# Editing a minibinder against Replication factor A protein 3

Our target was Replication factor A protein 3 from Sistotremastrum, possibly a single domain of it: MAQIEDVRINGKMMGEYVGKIARMVGKVNRVVDRSAVFTTSDGMTISVTLLPDAKITDTIVEFVGQVVNDTTLKMLAVYNMGDDEDLLSVVDQTVELIHKPQFSNMFY

We started from this 87-residue minibinder: QLNFLNFNLDDSPKKASLLDLLFKPKYTEEEIKSKLKEGFEAEGDVDVEVTSERDEENGVLIVTVTVTSKDDPDDVQVIYFIFLLYQ

Here is the predicted structure of the unmutated complex.
Amino acid sequence: MAQIEDVRINGKMMGEYVGKIARMVGKVNRVVDRSAVFTTSDGMTISVTLLPDAKITDTIVEFVGQVVNDTTLKMLAVYNMGDDEDLLSVVDQTVELIHKPQFSNMFY
Amino acid sequence: QLNFLNFNLDDSPKKASLLDLLFKPKYTEEEIKSKLKEGFEAEGDVDVEVTSERDEENGVLIVTVTVTSKDDPDDVQVIYFIFLLYQ
Repeated sequence: MAQIEDVRINGKMMGEYVGKIARMVGKVNRVVDRSAVFTTSDGMTISVTLLPDAKITDTIVEFVGQVVNDTTLKMLAVYNMGDDEDLLSVVDQTVELIHKPQFSNMFY
Repeated sequence: QLNFLNFNLDDSPKKASLLDLLFKPKYTEEEIKSKLKEGFEAEGDVDVEVTSERDEENGVLIVTVTVTSKDDPDDVQVIYFIFLLYQ
């Protein structure tokens, strides 16, 4: 996957994107084997299936992945975004804003 | 309710915010500014000012949206959008 234009979503939007590639910013709570327990920008807990070489060094990350269902994302890439949890509310406000009809086709 | 305008709790004026999310532009700089102005004006009874700055060192366009409530001119919110200049 070489596209950086994948849409950013939050947890409540996942059901609309099943089978599609999306970007999700959130908090990595813990990593168990090949899965991460991940809090989305809107506060939902989901599972992220990790690639074997995933490099997660920060609490806040952006996953790019395929939405498997409304609680599971299959990772394609991860970007570390620091440890400031206050970022999540700012990101979620941005996600909600970019999906409003008046901003259609502007951000993706 | 203007959820995107409430992420900073201050009496007045509200502090500036910066979003670290990078966007690939689909429009020219001037079109981006016009679309942001119109979009924020559609959300409420506000005055909207949009300015932009090229950060050539980091390869980004920083767009600053300043939203002022018409009911309370001290109620000001600043929102930043960062777009890639080159892709």

Every structure and binding effect here was predicted by computer, not measured.

## Trial 1: I32V and G39A

We begin in the binder's first helix, where I32 rested against target M106 and G39 grazed target Q102 and F103. Predicted engagement of the target waned with I32V and G39A. No reliable pose emerged to show why, and the starting design remained the running best.

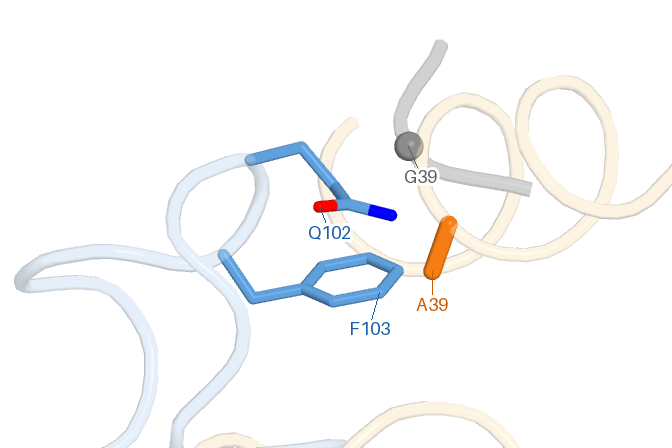
G39A overlaid on the earlier pose near target Q102 and F103, with the old side chain gray, the new one orange and target residues blue. Each close-up shows one of several predicted models, with close polar atoms joined by dashes; the discussion ignores those that don't recur across predictions.

## Trial 2: P25S

P25S replaced a binder loop proline that had no steady target contact. The variant, modelled in complex, was seemingly a stronger binder and became the running best. S25 hydrogen-bonded to the backbone of target M106. Binder K24 took over from K26 in bonding to the backbone of target Y108, and the backbone of binder G39 bonded to target Q102. Serine can donate hydrogen bonds where proline cannot, which probably helped the loop settle along the target's tail.

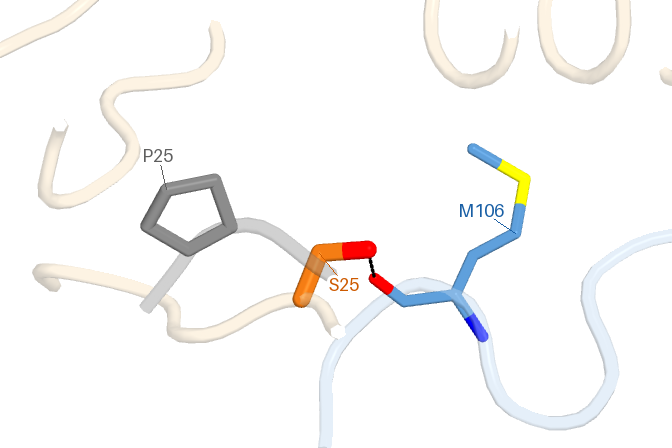
P25S beside target M106.

## Trial 3: L21N and Y27I

Binder L21 lay against target R8 and V91, and binder Y27 against target M106. The predicted consequence of L21N with Y27I was greatly weakened binding. The complex could not be placed reliably, perhaps because polar asparagine and smaller isoleucine offered less nonpolar surface.

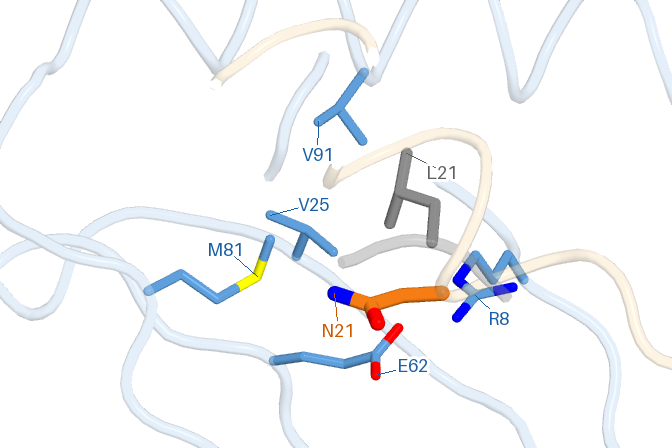
L21N overlaid on the earlier pose, with target R8, V25, E62, M81 and V91.

## Trial 4: L22Y and K35M

Binder L22 bonded through its backbone to target R8, while binder K35 leaned on target M106. Predicted affinity with L22Y and K35M was severely compromised. With no trustworthy pose, either the added bulk or the lost charge could have been responsible.

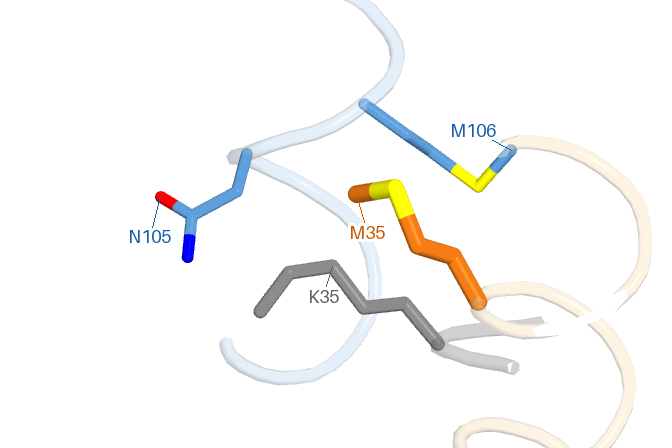
K35M with target N105 and M106.

## Trial 5: E43H and F81M

Binder E43 formed a salt bridge with target K100 and a hydrogen bond with Q102; binder F81 touched target L97 and F107. With E43H and F81M, computed engagement waned sharply. No convincing pose remained, plausibly because a charge pair and an aromatic contact disappeared together.

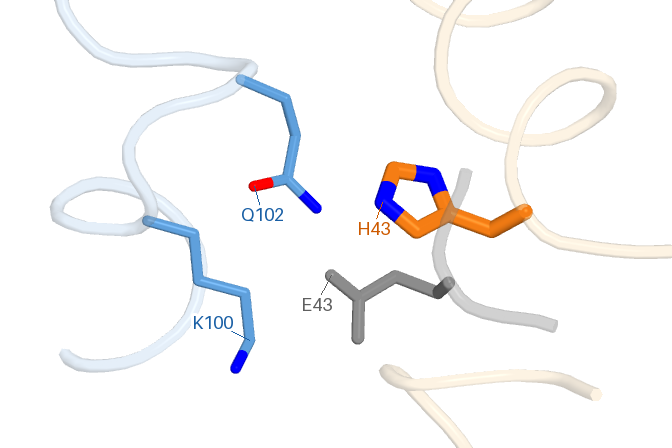
E43H with target K100 and Q102.

## Trial 6: D20F and E30D

Binder D20 only brushed target R8, and binder E30 had no steady partner. The modelled D20F and E30D variant seemed to bind about as well as the running best, and was not kept. F20 reached target M81 and V91, while binder F23 and I32 gained contacts with target T94 and M106, respectively. So extra contacts need not improve a prediction.

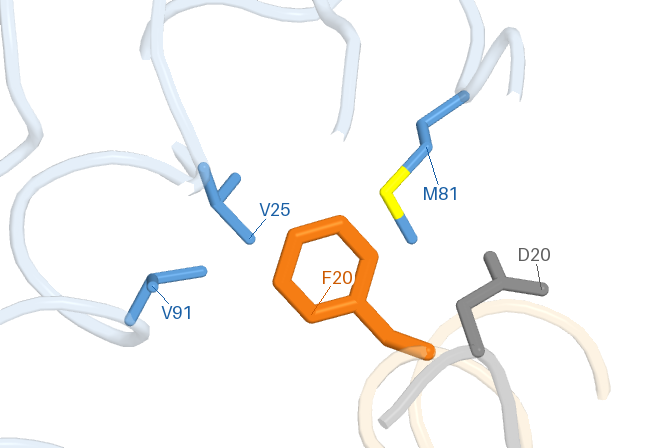
D20F with target V25, M81 and V91.

## Trial 7: K24S and E43D

Binder K24 paired backbone to backbone with target Y108, and binder E43 held target K100 and Q102. The expected consequence of K24S with E43D was much weaker binding, without a dependable pose. Aspartate keeps the charge but is one carbon shorter, so reach may have mattered, although K24S could also have contributed.

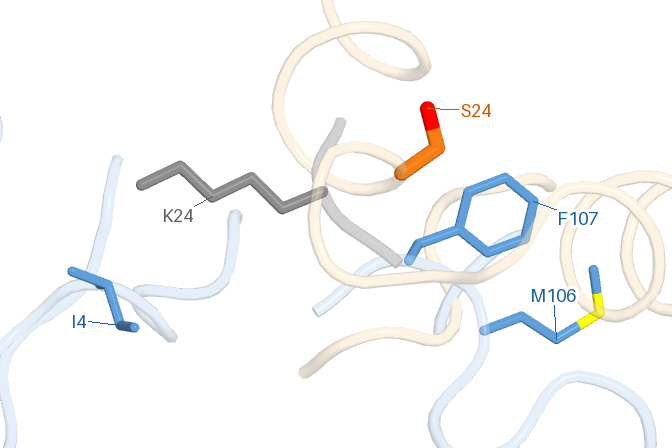
K24S overlaid on the earlier pose, with target I4, M106 and F107.

## Trial 8: E43N and F81S

E43N and F81S changed the binder's partners for target K100 and Q102, and for L97 and F107. Predicted affinity fell steeply, and the pose was uncertain. Neutral asparagine cannot form a salt bridge, and serine probably covered the hydrophobic patch poorly.

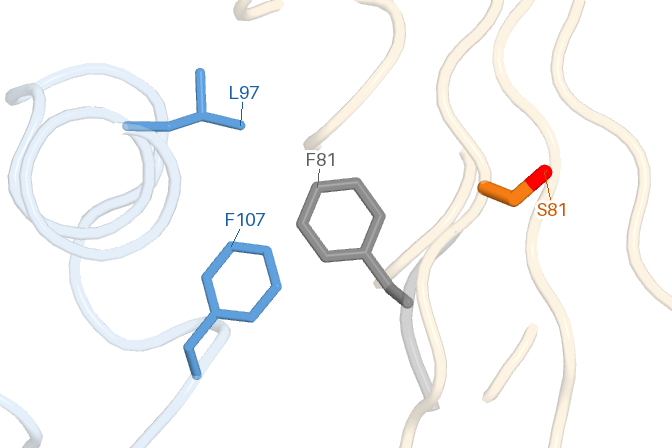
F81S overlaid on the earlier pose, with target L97 and F107.

## Trial 9: D10N and T64K

D10N sat in a binder loop and T64K in its second strand; neither old residue steadily touched the target. Predicted engagement intensified greatly, and both edits joined the running best. The new residues made no steady contact either. Binder I32 gained packing against target M106, but that also happened in trial 6, so the contacts did not explain the gain.

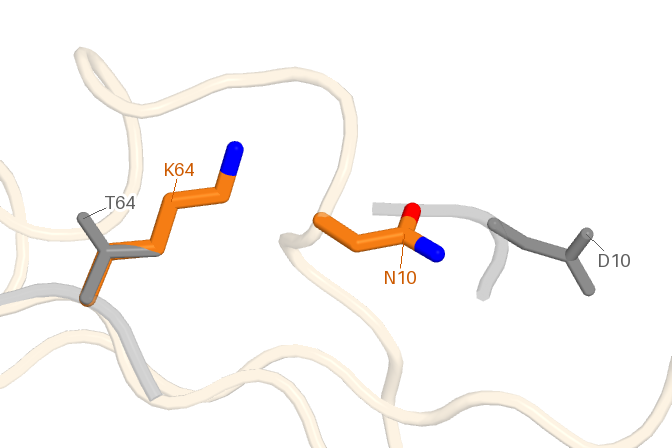
D10N and T64K, with the old binder overlaid on the new pose and no target residue near enough to draw.

## Trial 10: F40K and F83L

Binder F40, in the first helix, covered target L97 and F103; binder F83, in the third strand, met target F107. The modelled F40K and F83L variant was seemingly a far weaker binder, with no reliable pose. Burying lysine's charge among hydrophobic residues was a likely cost, though the smaller leucine may have added to it.

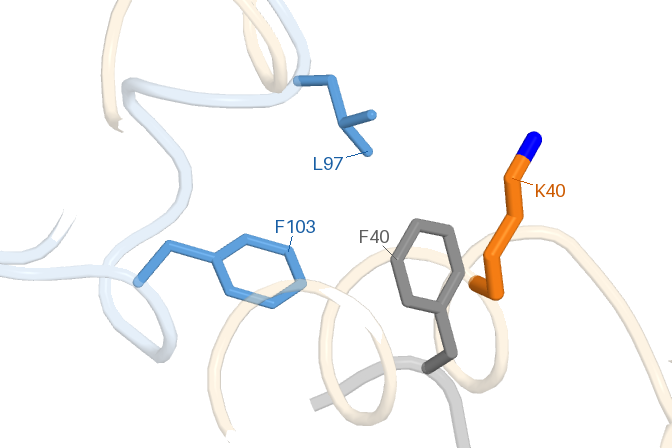
F40K overlaid on the earlier pose, with target L97 and F103.

## Trial 11: S25L and G39A

Binder S25 hydrogen-bonded to target M106, and binder G39 to target Q102. The computed consequence of S25L with G39A was greatly weakened binding. A39 pressed against target Q102 and F103, but L25 had no steady contact. Binder K26 and Y27 made new bonds to the target's backbone, while binder K24 lost its bond and Y27 its packing. Losing serine's hydroxyl may have helped shift the loop.

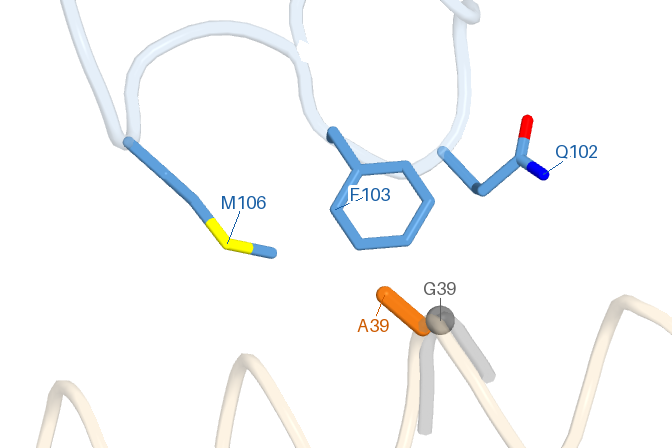
G39A with target Q102, F103 and M106.

## Trial 12: I32Y

I32Y enlarged a binder helix residue that touched target M106. Predicted affinity was badly compromised. Y32 still touched M106 and even bonded to its backbone, but binder S25 lost its own bond there. Binder K26 again displaced K24 at target Y108. The bulky ring apparently disturbed the neighbouring loop.

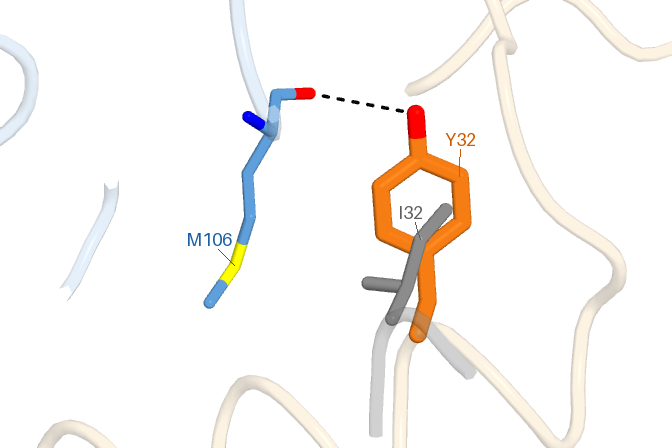
I32Y beside target M106.

## Trial 13: G39A

Here G39A came alone, where the binder's backbone bonded to target Q102. Modelled engagement waned dramatically, leaving no credible pose. The helix probably approached the target too closely to accept even a methyl group without cost.

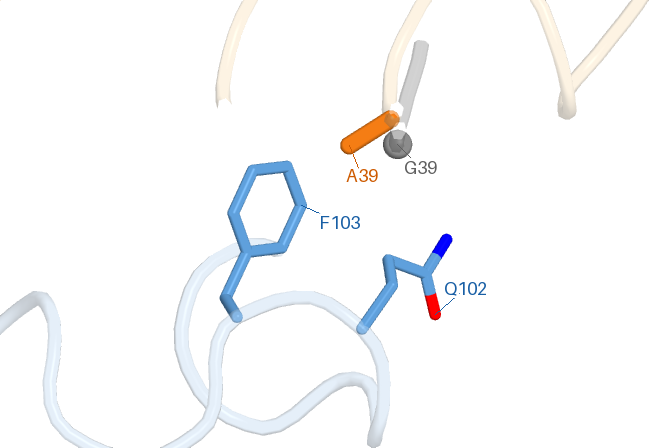
G39A with target Q102 and F103.

## Trial 14: F23M and K24V

Binder F23 nestled among target R8, T94, I98 and F107, and binder K24 bonded to target Y108. The F23M and K24V variant was predicted to be a much weaker binder, and its placement was unresolved. Flexible methionine may have filled the ring's space poorly, or branched valine may have strained the loop.

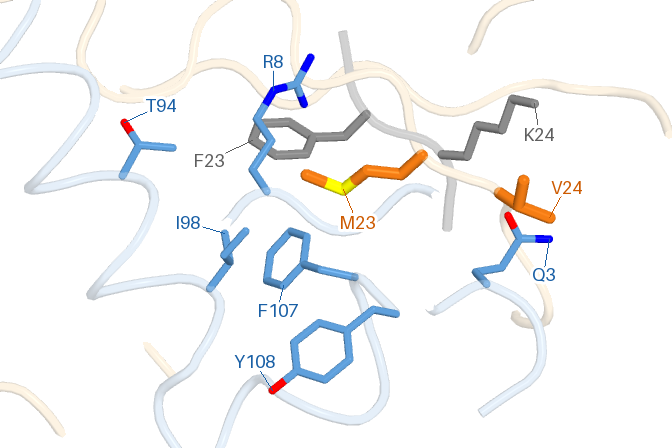
F23M and K24V with target Q3, R8, T94, I98, F107 and Y108.

## Trial 15: L5Q and G39N

Binder L5 touched target Q93, and binder G39 bonded to target Q102. The predicted consequence of L5Q with G39N was a large loss of binding. There was no firm pose, but crowding at position 39 would fit what we saw with alanine.

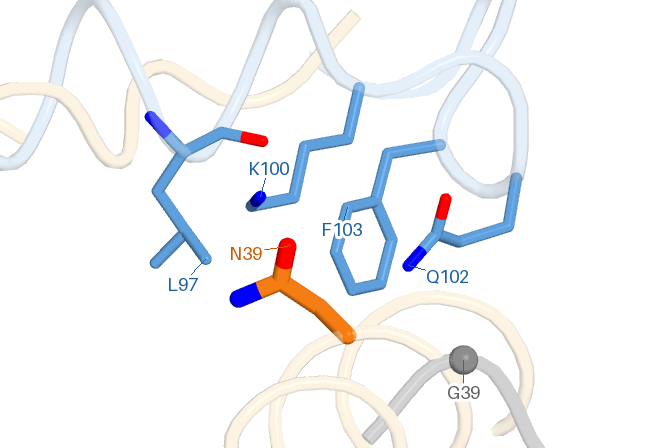
G39N overlaid on the earlier pose, with target L97, K100, Q102 and F103.

## Trial 16: L18P and D20H

In the binder's loop, L18 had no steady contact and D20 now skimmed target M81. Predicted affinity improved with L18P and D20H, and both joined the running best. Neither new residue steadily touched the target, but binder Y27 gained a bond to the backbone of target S104. Proline may have stiffened the loop usefully, though neither edit was tested alone.

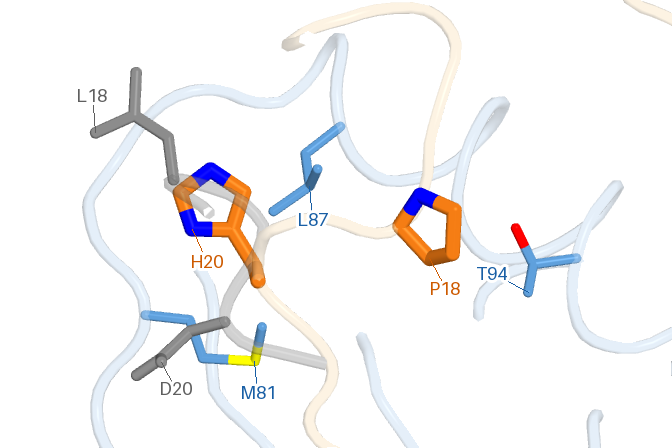
L18P and D20H, with the old binder overlaid on the new pose, near target M81, L87 and T94.

## Trial 17: F23Y and S25E

Binder F23 contacted target R8, I98 and F107, and binder S25 held target M106. With F23Y and S25E, expected engagement dropped steeply, and no reliable pose appeared. Tyrosine's hydroxyl may have suited the largely nonpolar site poorly, and charged glutamate could not donate serine's side-chain hydrogen bond.

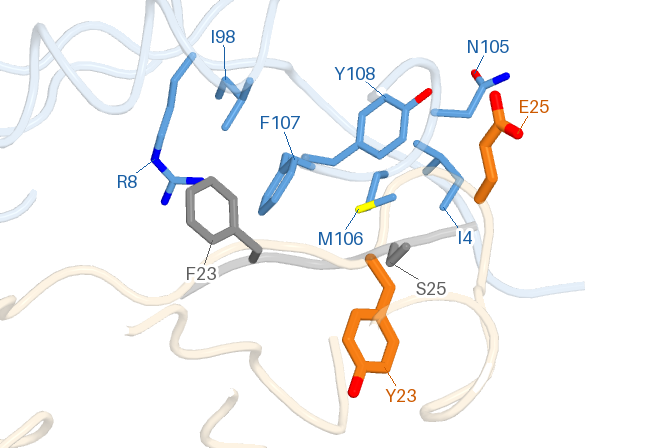
F23Y and S25E overlaid on the earlier pose, with target I4, R8, I98, N105, M106, F107 and Y108.

## Trial 18: S25I

S25I replaced only the binder serine that touched and bonded to target M106. The modelled variant was seemingly a far weaker binder. I25 made no steady contact; binder K26 let go of target N105, although Y27 bonded there, and binder F23 left target R8. As with leucine, a larger nonpolar side chain apparently could not anchor the loop.

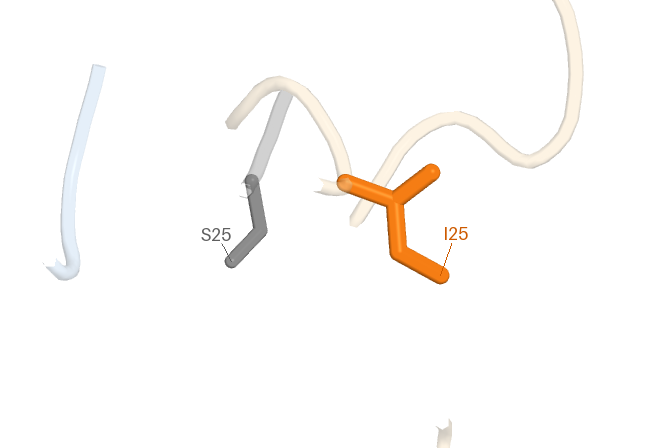
S25I, with the old binder overlaid on the new pose and no target residue near enough to draw.

## The design with D10N, L18P, D20H, P25S and T64K

The overall best came from trial 16 and was predicted to bind far better than the start: QLNFLNFNLNDSPKKASPLHLLFKSKYTEEEIKSKLKEGFEAEGDVDVEVTSERDEENGVLIVKVTVTSKDDPDDVQVIYFIFLLYQ

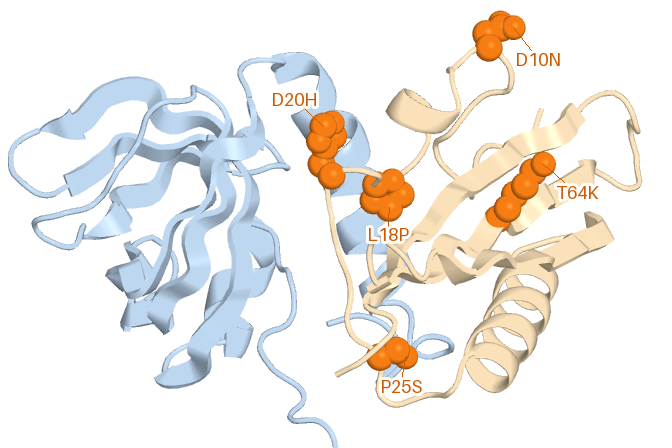
The final complex, with the target pale blue, the binder pale orange and the changed side chains as orange spheres.

So what did this target want? The predictions favored a hydrophobic core, with binder F23, L36, F40, F81 and F83 covering target L97, I98, F103 and F107. Around it, they favored binder L21 against target R8 and T94, Y27 and K35 against target M106, and a glutamate at 43 reaching target K100. That evidence came from contacts and paired edits, so individual contributions remained uncertain.

Single edits spoke more clearly. The predictions favored a small hydrogen-bond donor, serine, at binder position 25, with residues 24 to 27 bonding along the backbone of the target's tail. They also favored glycine at 39 and isoleucine over tyrosine at 32. They argued against adding bulk at those three sites, trading away the aromatic rings, or assuming that a new contact means better binding.